The surface this binder covers is a largely helical stretch of the murein hydrolase activator EnvC from Enterobacter sp. CGMCC 5087. Leucine, isoleucine and alanine side chains lie there among glutamines and charged residues, offering both nonpolar patches and hydrogen-bond partners.

The target sequence: MQQAGDATAAGIREGVSVAQQRQQEKLDLQLRISSLRSEMGAQADMTRRQAIARQIQQLEARRSRL

The starting binder, a nanobody (VHH): QVQLVESGGGLAKPGGSLRLSCVATGTRILGTPIGWYRQAPGKDRELVAEIKGLFKTDYADSVKGRFTISRDDAKNAVYLQMSDLKSEDTAVYYCNIKLKSFRNGVLVRGEYWGQGTRVTVSS

Predicted structure:
């Protein structure tokens, strides 16, 4: 399968709507946020915890815009 | 679609250095295990180094102290700095990412591989 890089066209070719693609991305982001929260909870170093928290916030912001 | 493109392989002498790069498209690498495997002729593919969390990294015993994995989230890339190369490091090196997704309420795990980049260490 050859892709030209248009996510909307790829979604149509695969039989999914743009709304379904956004919902799938929200779920995938939630999985990644969950993984980072688990790492943050196990991290004793406060500087590292804050770095993980910033990455979580970045992913949460993307999820909220979907 | 997820794609991984490796580069940076080549010929090196014992004691030399190489830097491998892997650029991912179609997904963000943040929050997913991503790393390097290698396969020498006639052998099974083996783990070299993997980033499993922002600060959680695994290395094969044979490369500890010589190889360093790193990540650049802005470039969506992972790197392997190889130093003090030995002939037994000769192999094709593959980038690998492990993704989770929900499909119809079921957690599905996927692995994606690059095409590989060849590293040859010889005198």
């Amino acid at each position: 399968m050859q892709q030209a890089g248009d996510a909307t066209a790829a979604g149509i070719r695969e039989g999914v709507s743009v709304a379904q693609q956004r919902q799938q991305e929200k779920l995938d982001l939630q999985l990644r946020i969950s993984s980072l929260r688990s790492e943050m909870g196990a991290q004793a170093d406060m500087t590292r915890r804050q770095a993980i928290a910033r990455q979580i916030q970045q992913l949460e912001a993307r999820r909220s815009r979907l | 679609q997820v794609q991984l493109v490796e580069s940076g392989g080549g010929l090196a002498k014992p004691g030399g250095s190489l830097r491998l790069s892997c650029v991912a498209t179609g997904t963000r690498i943040l929050g997913t295990p991503i790393g390097w495997y290698r396969q020498a002729p006639g052998k099974d593919r083996e783990l070299v180094a993997e980033i499993k969390g922002l600060f959680k990294t695994d290395y094969a015993d044979s490369v500890k102290g010589r190889f360093t994995i790193s990540r650049d989230d802005a470039k969506n890339a992972v790197y392997l700095q190889m130093s003090d190369l030995k002939s037994e490091d000769t192999a094709v090196y593959y980038c690998n990412i492990k993704l989770k997704s929900f499909r119809n309420g079921v957690l599905v795990r996927g692995e994606y591989w690059g095409q590989g980049t060849r590293v040859t260490v010889s005198s």

Numbering is sequential along each chain and follows no antibody scheme. At the outset, the binder's CDR1 loop meets target Arg32, Gln55 and Leu59; CDR2 meets target Glu39, Arg48, Ala51, Ile52 and Gln55; and CDR3 meets target Gln24, Asp28 and Leu31. Every structure and binding outcome here comes from computation, not experiment. Each mutant is made from and compared with the parent, the best design so far.

## Phe55 to Trp

Binder Phe55, in CDR2, rests against target Arg48, Ala51 and Ile52 and makes a backbone hydrogen bond to target Glu39. Replacing it with Trp weakens predicted affinity, and the parent stays. The mutant cannot be placed reliably on the target, perhaps because the indole is too large for this site.

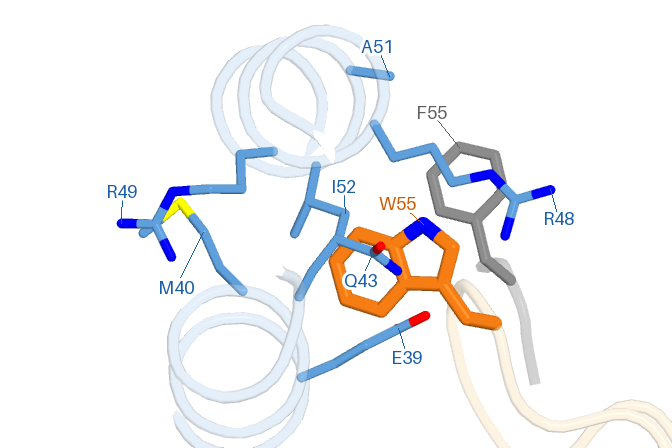
Phe55 to Trp on the parent's pose, with the old side chain gray, the new one orange, and target residues including Arg48, Ala51 and Ile52 blue. These views use one predicted model apiece and draw its polar contacts as dashes; the description keeps to bonds found in a majority of the models.

## Phe55 to Leu

The same ring gives way to a smaller, aliphatic Leu. Computed against the parent, the outcome is negative for binding, so Phe remains. No dependable pose emerges, suggesting that hydrophobicity is insufficient without the right shape.

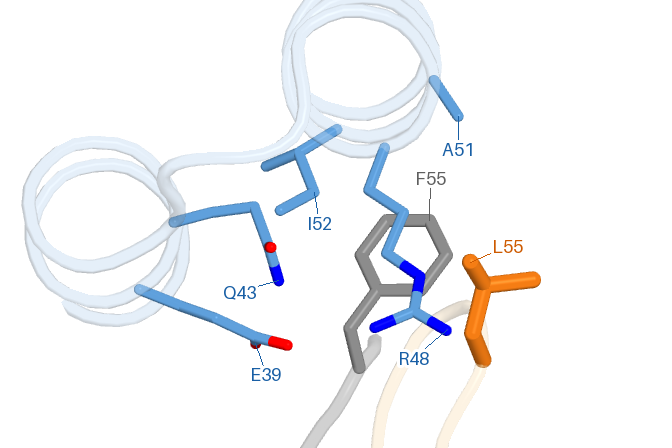
Phe55 to Leu, beside target Glu39, Arg48, Ala51 and Ile52.

## Thr27 to Asp

Binder Thr27, in CDR1, hydrogen-bonds to target Arg32. With Asp in its place, the binder's hold is expected to stay about the same, and Thr is kept. Although a carboxylate could pair with arginine, Asp finds no lasting partner. Contacts gained and lost elsewhere may offset one another.

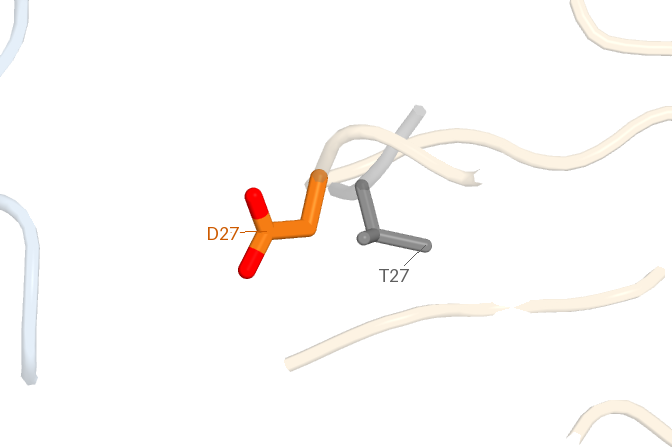
Thr27 to Asp, with the parent laid onto the new pose and no target residue close enough to draw.

## Gly31 to Leu

Binder Gly31, in CDR1, only grazes target Arg32, Ser35 and Leu36. Replacing it with Leu improves predicted affinity, and this mutant becomes the parent.

The new side chain packs against target Leu36. Binder Lys56 and Phe102 gain backbone hydrogen bonds to target Glu39 and Asp28, respectively, while binder Thr27, Thr32 and Ser101 lose contacts. Similar exchanges accompany Thr27 to Asp without benefit, so the nonpolar contact between the leucines is the likelier cause.

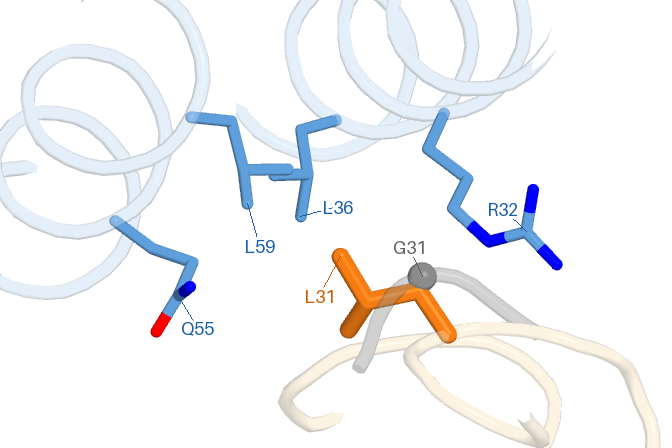
Gly31 to Leu, among target Arg32, Leu36, Gln55 and Leu59.

## Gly53 to Lys

Binder Gly53, in CDR2, brushes target Glu39. The computed effect of Lys here is strongly negative for binding, and the parent stands. No credible binding arrangement is found. Despite the opposite charge nearby, a long side chain probably crowds the place where the loop's backbone approaches the target.

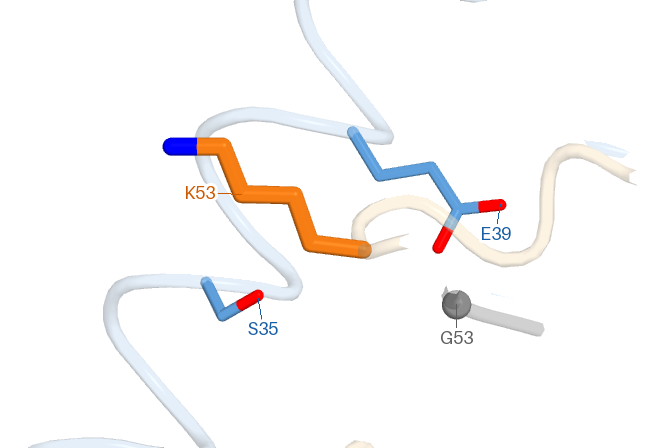
Gly53 to Lys on the parent's pose, near target Ser35 and Glu39.

## Arg103 to His

In the parent, binder Arg103 of CDR3 forms a salt bridge with target Asp28. With His present, the predicted hold is about as firm, and Arg stays. The pose shifts and His merely skims target Gln24, which suggests that the salt bridge contributes little.

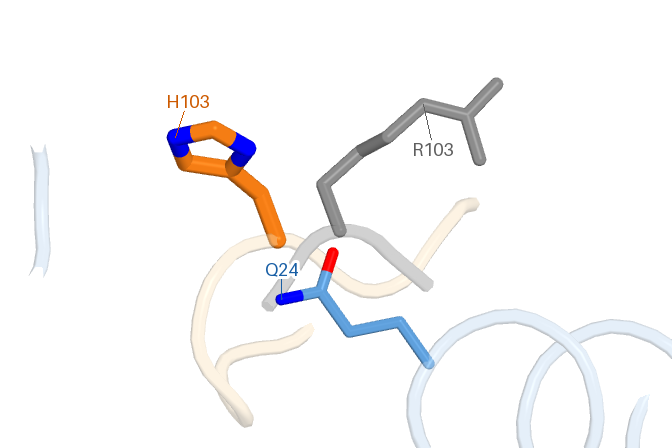
Arg103 to His near target Gln24, with the parent laid onto the new pose.

## Leu30 to Tyr and Gly53 to Arg

Binder Leu30, in CDR1, lightly touches target Arg32 and Gln55, as binder Gly53 does target Glu39. Introducing Tyr and Arg together greatly weakens predicted affinity, and neither is kept. The mutant has no reliable pose. Crowding at position 53 would agree with the Lys result, but the Tyr may also contribute.

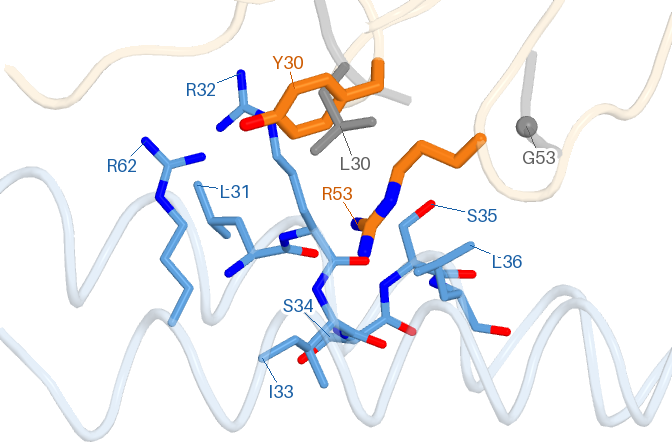
Leu30 to Tyr and Gly53 to Arg on the parent's pose, with target residues including Arg32, Ser35 and Leu36.

## Phe102 to Asp

Binder Phe102, in CDR3, lies against target Leu27 and Leu31 and makes a backbone hydrogen bond to target Asp28. Computed against the parent, Asp is unfavorable for binding and is dropped. It makes no stable contact, the pose shifts, and binder Leu31 loses its packing with target Leu36. A short carboxylate probably suits neither the leucines nor the neighboring acid.

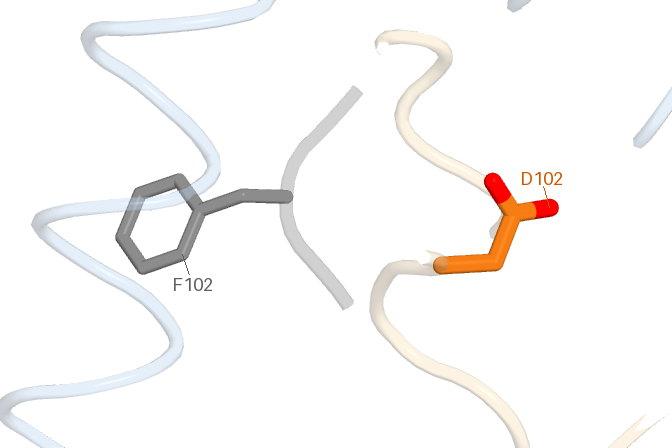
Phe102 to Asp, with the parent laid onto the new pose and no target residue within drawing range.

## Phe102 to Trp and Tyr112 to Met

This mutant enlarges the ring that meets target Leu27 and Leu31, and also replaces binder Tyr112, a CDR3 residue without a steady target contact. Provided both replacements are present, the hold is predicted to tighten, and both pass into the parent.

In a shifted pose, Trp keeps the contacts of Phe, while Met gains none. The indole may cover the leucines more fully, but neither replacement is tested alone.

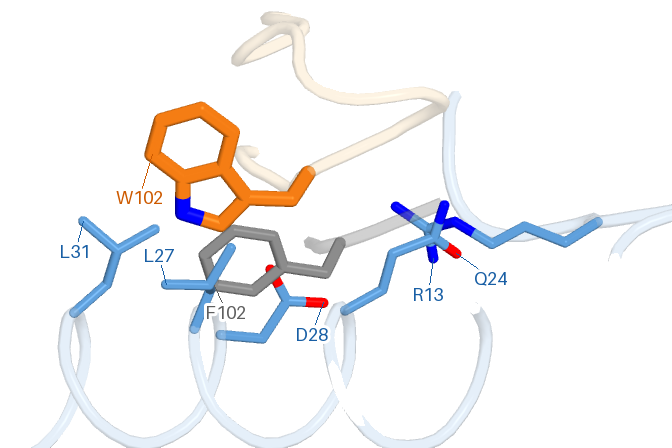
Phe102 to Trp near target Gln24, Leu27, Asp28 and Leu31, with the earlier binder laid onto the new pose.

## Asn104 to Tyr

Binder Asn104, in CDR3, just reaches target Gln24. Replacing it with Tyr leaves predicted affinity essentially unchanged, so Asn remains. The pose moves and Tyr settles against target Val16, showing that an added contact need not bring a net gain.

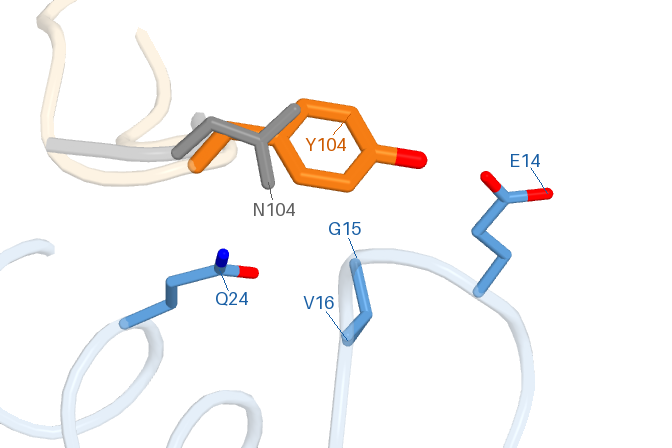
Asn104 to Tyr, with target Glu14, Gly15, Val16 and Gln24.

## Leu54 to Ile

Binder Leu54, in CDR2, packs against target Ala51 and Ile52, with a backbone hydrogen bond to target Glu39. For its isomer Ile, the computed outcome is negative for binding, and Leu is retained.

In a shifted pose, Ile keeps the hydrogen bond and target Ile52 but trades target Ala51 for Leu36 and Gln55. Binder Leu30 also gains packing with target Gln55. The contacts alone do not explain the loss; branching nearer the backbone may seat the loop less well.

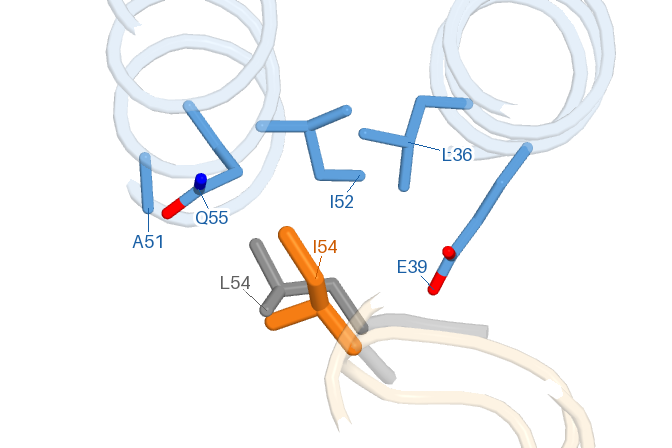
Leu54 to Ile, among target Leu36, Glu39, Ala51, Ile52 and Gln55.

## Phe55 to Gln

Binder Phe55 still covers target Arg48, Ala51 and Ile52. With Gln there, the hold is expected to loosen sharply, and the parent is unchanged. No trustworthy pose results. A flexible, polar amide presumably cannot replace the ring's nonpolar surface, and all three replacements here point to a close fit for Phe.

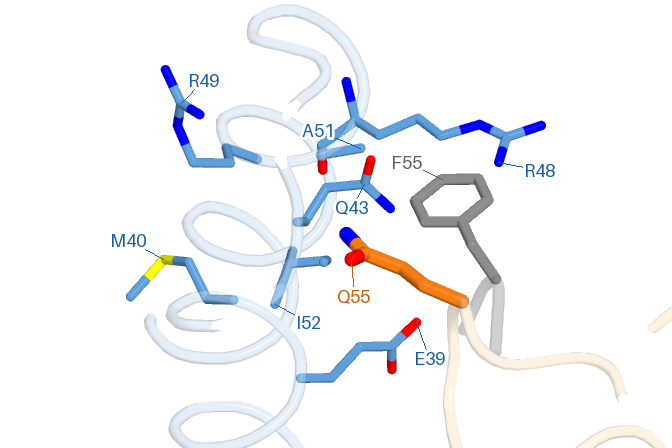
Phe55 to Gln on the parent's pose, with target residues including Glu39, Arg48, Ala51 and Ile52.

## Ser101 to Gly and Trp102 to Tyr

Binder Ser101 grazes target Asp28, while binder Trp102 makes a backbone hydrogen bond to it and covers target Leu27 and Leu31. The two replacements leave predicted affinity much as it is, and neither is adopted.

The pose shifts, Tyr preserves the contacts of Trp, Gly skims target Asp28 and Leu31, and binder Asn104 gains a backbone hydrogen bond to target Gln24. Position 102 appears to accept several aromatic rings.

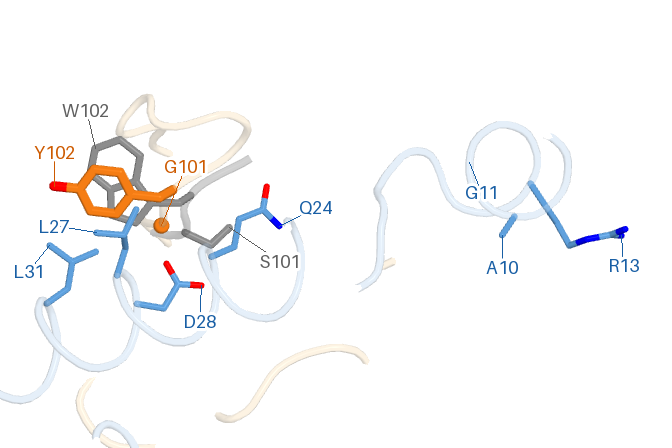
Ser101 to Gly and Trp102 to Tyr, near target Gln24, Leu27, Asp28 and Leu31.

## Leu30 to Phe

Binder Leu30 now has only marginal contact with target Gln55. Computed against the parent, Phe is positive for binding and is carried forward. The pose shifts and the ring packs against that glutamine, probably because its broad face reaches more of the side chain than Leu does.

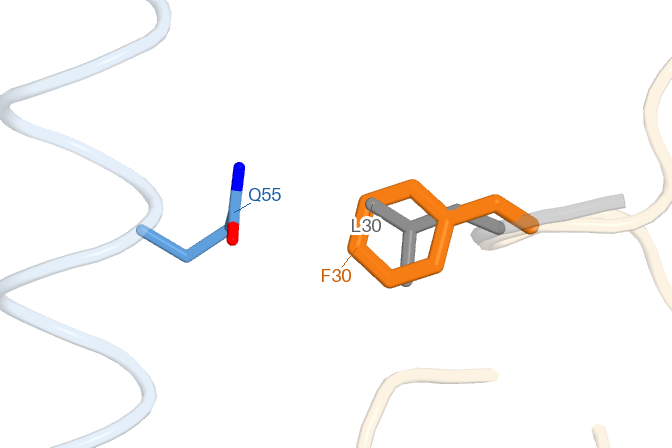
Leu30 to Phe, beside target Gln55.

## Phe30 to Gln and Asn104 to His

Binder Phe30 leans on target Gln55, and binder Asn104 brushes target Gln24. With Gln and His in their places, the modelled hold loosens greatly, and both are discarded. The mutant cannot be positioned with confidence. Loss of the ring is a plausible cause, though the two effects are not separated.

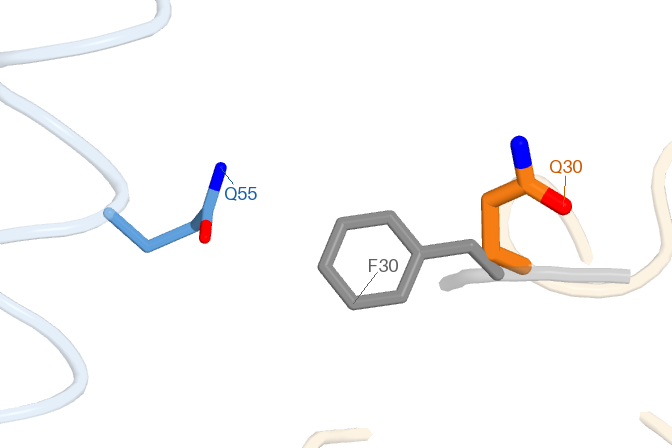
Phe30 to Gln on the parent's pose, beside target Gln55.

## Gly110 to Tyr

Binder Gly110, in CDR3, has no consistent contact with the target. Replacing it with Tyr improves predicted affinity, giving a new parent.

Tyr also makes no steady contact. However, binder Trp102 gains packing against target Gln24 and Asp28 and a hydrogen bond to the latter, while it and binder Leu107 lose their packing with target Leu31. The benefit may be indirect, with the loss of a flexible glycine reshaping or stiffening the loop.

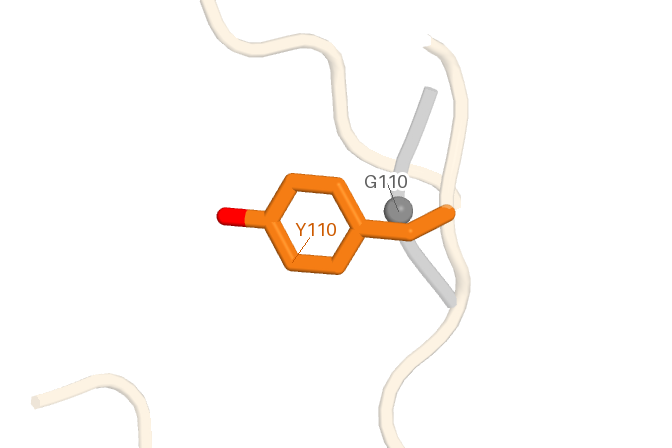
Gly110 to Tyr, with the earlier binder laid onto the new pose and no target residue near enough to show.

## Lys56 to Leu and Arg103 to Thr

Binder Lys56, in CDR2, lies along target Glu39 and makes a backbone hydrogen bond to it; binder Arg103 now lacks a steady partner. The computed outcome of the pair is strongly negative for binding, and the parent stays. No reliable pose is found. Losing the positive charge beside the glutamate may matter, but neither replacement is isolated.

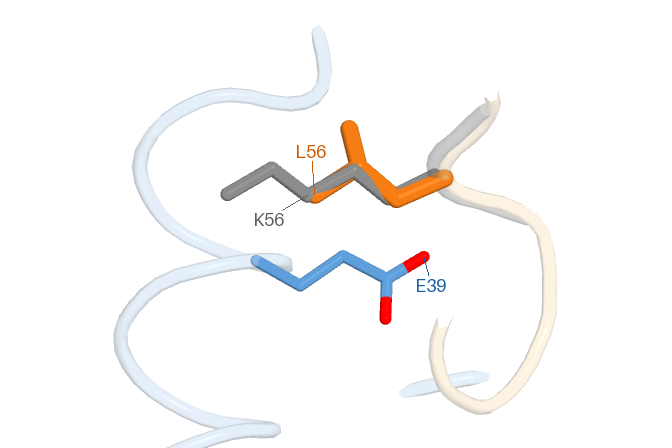
Lys56 to Leu on the parent's pose, beside target Glu39.

## Leu107 to Gly

Binder Leu107, in CDR3, makes only glancing contact with target Asp28 and Leu31. With Gly present, the hold is predicted to loosen, so Leu is kept. Gly has no lasting contact, although binder Lys100 gains a salt bridge with target Asp28. The contacts hardly explain the loss, which may reflect a more mobile loop.

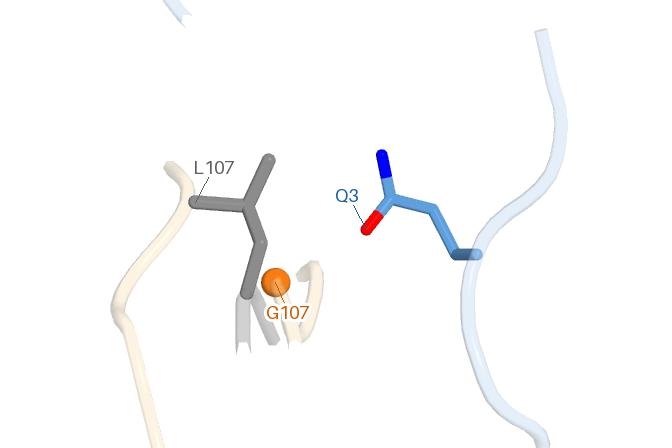
Leu107 to Gly near target Gln3, with the parent laid onto the new pose.

## What the surface favors

The best design carries Leu30 to Phe, Gly31 to Leu, Phe102 to Trp, Gly110 to Tyr and Tyr112 to Met. It is predicted to bind far better than the starting nanobody, and its interface is modelled with confidence.

Its sequence: QVQLVESGGGLAKPGGSLRLSCVATGTRIFLTPIGWYRQAPGKDRELVAEIKGLFKTDYADSVKGRFTISRDDAKNAVYLQMSDLKSEDTAVYYCNIKLKSWRNGVLVRYEMWGQGTRVTVSS

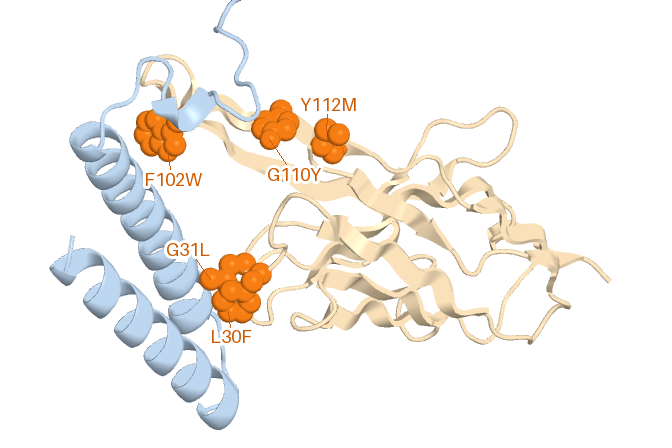
The whole final complex, with the target pale blue, the binder pale orange, and side chains that differ from the start as orange spheres.

The predictions favor a closely fitted CDR2, with binder Leu54 and Phe55 on target Ala51 and Ile52, and backbone hydrogen bonds from binder positions 54 to 56 to target Glu39. In CDR1 they favor nonpolar bulk: Phe30 against target Gln55 and Leu31 against target Leu36. In CDR3 they favor an aromatic residue at 102, beside target Gln24, Leu27 and Asp28, with binder Leu107 and Tyr110 perhaps supporting the loop.

They disfavor long basic side chains at binder position 53, Ile at 54, Trp, Leu or Gln at 55, Asp at 102 and Gly at 107. Binder Lys56 is also safer kept, though its only replacement comes in a pair. Overall, the modelled surface rewards well-shaped nonpolar packing more than added charge.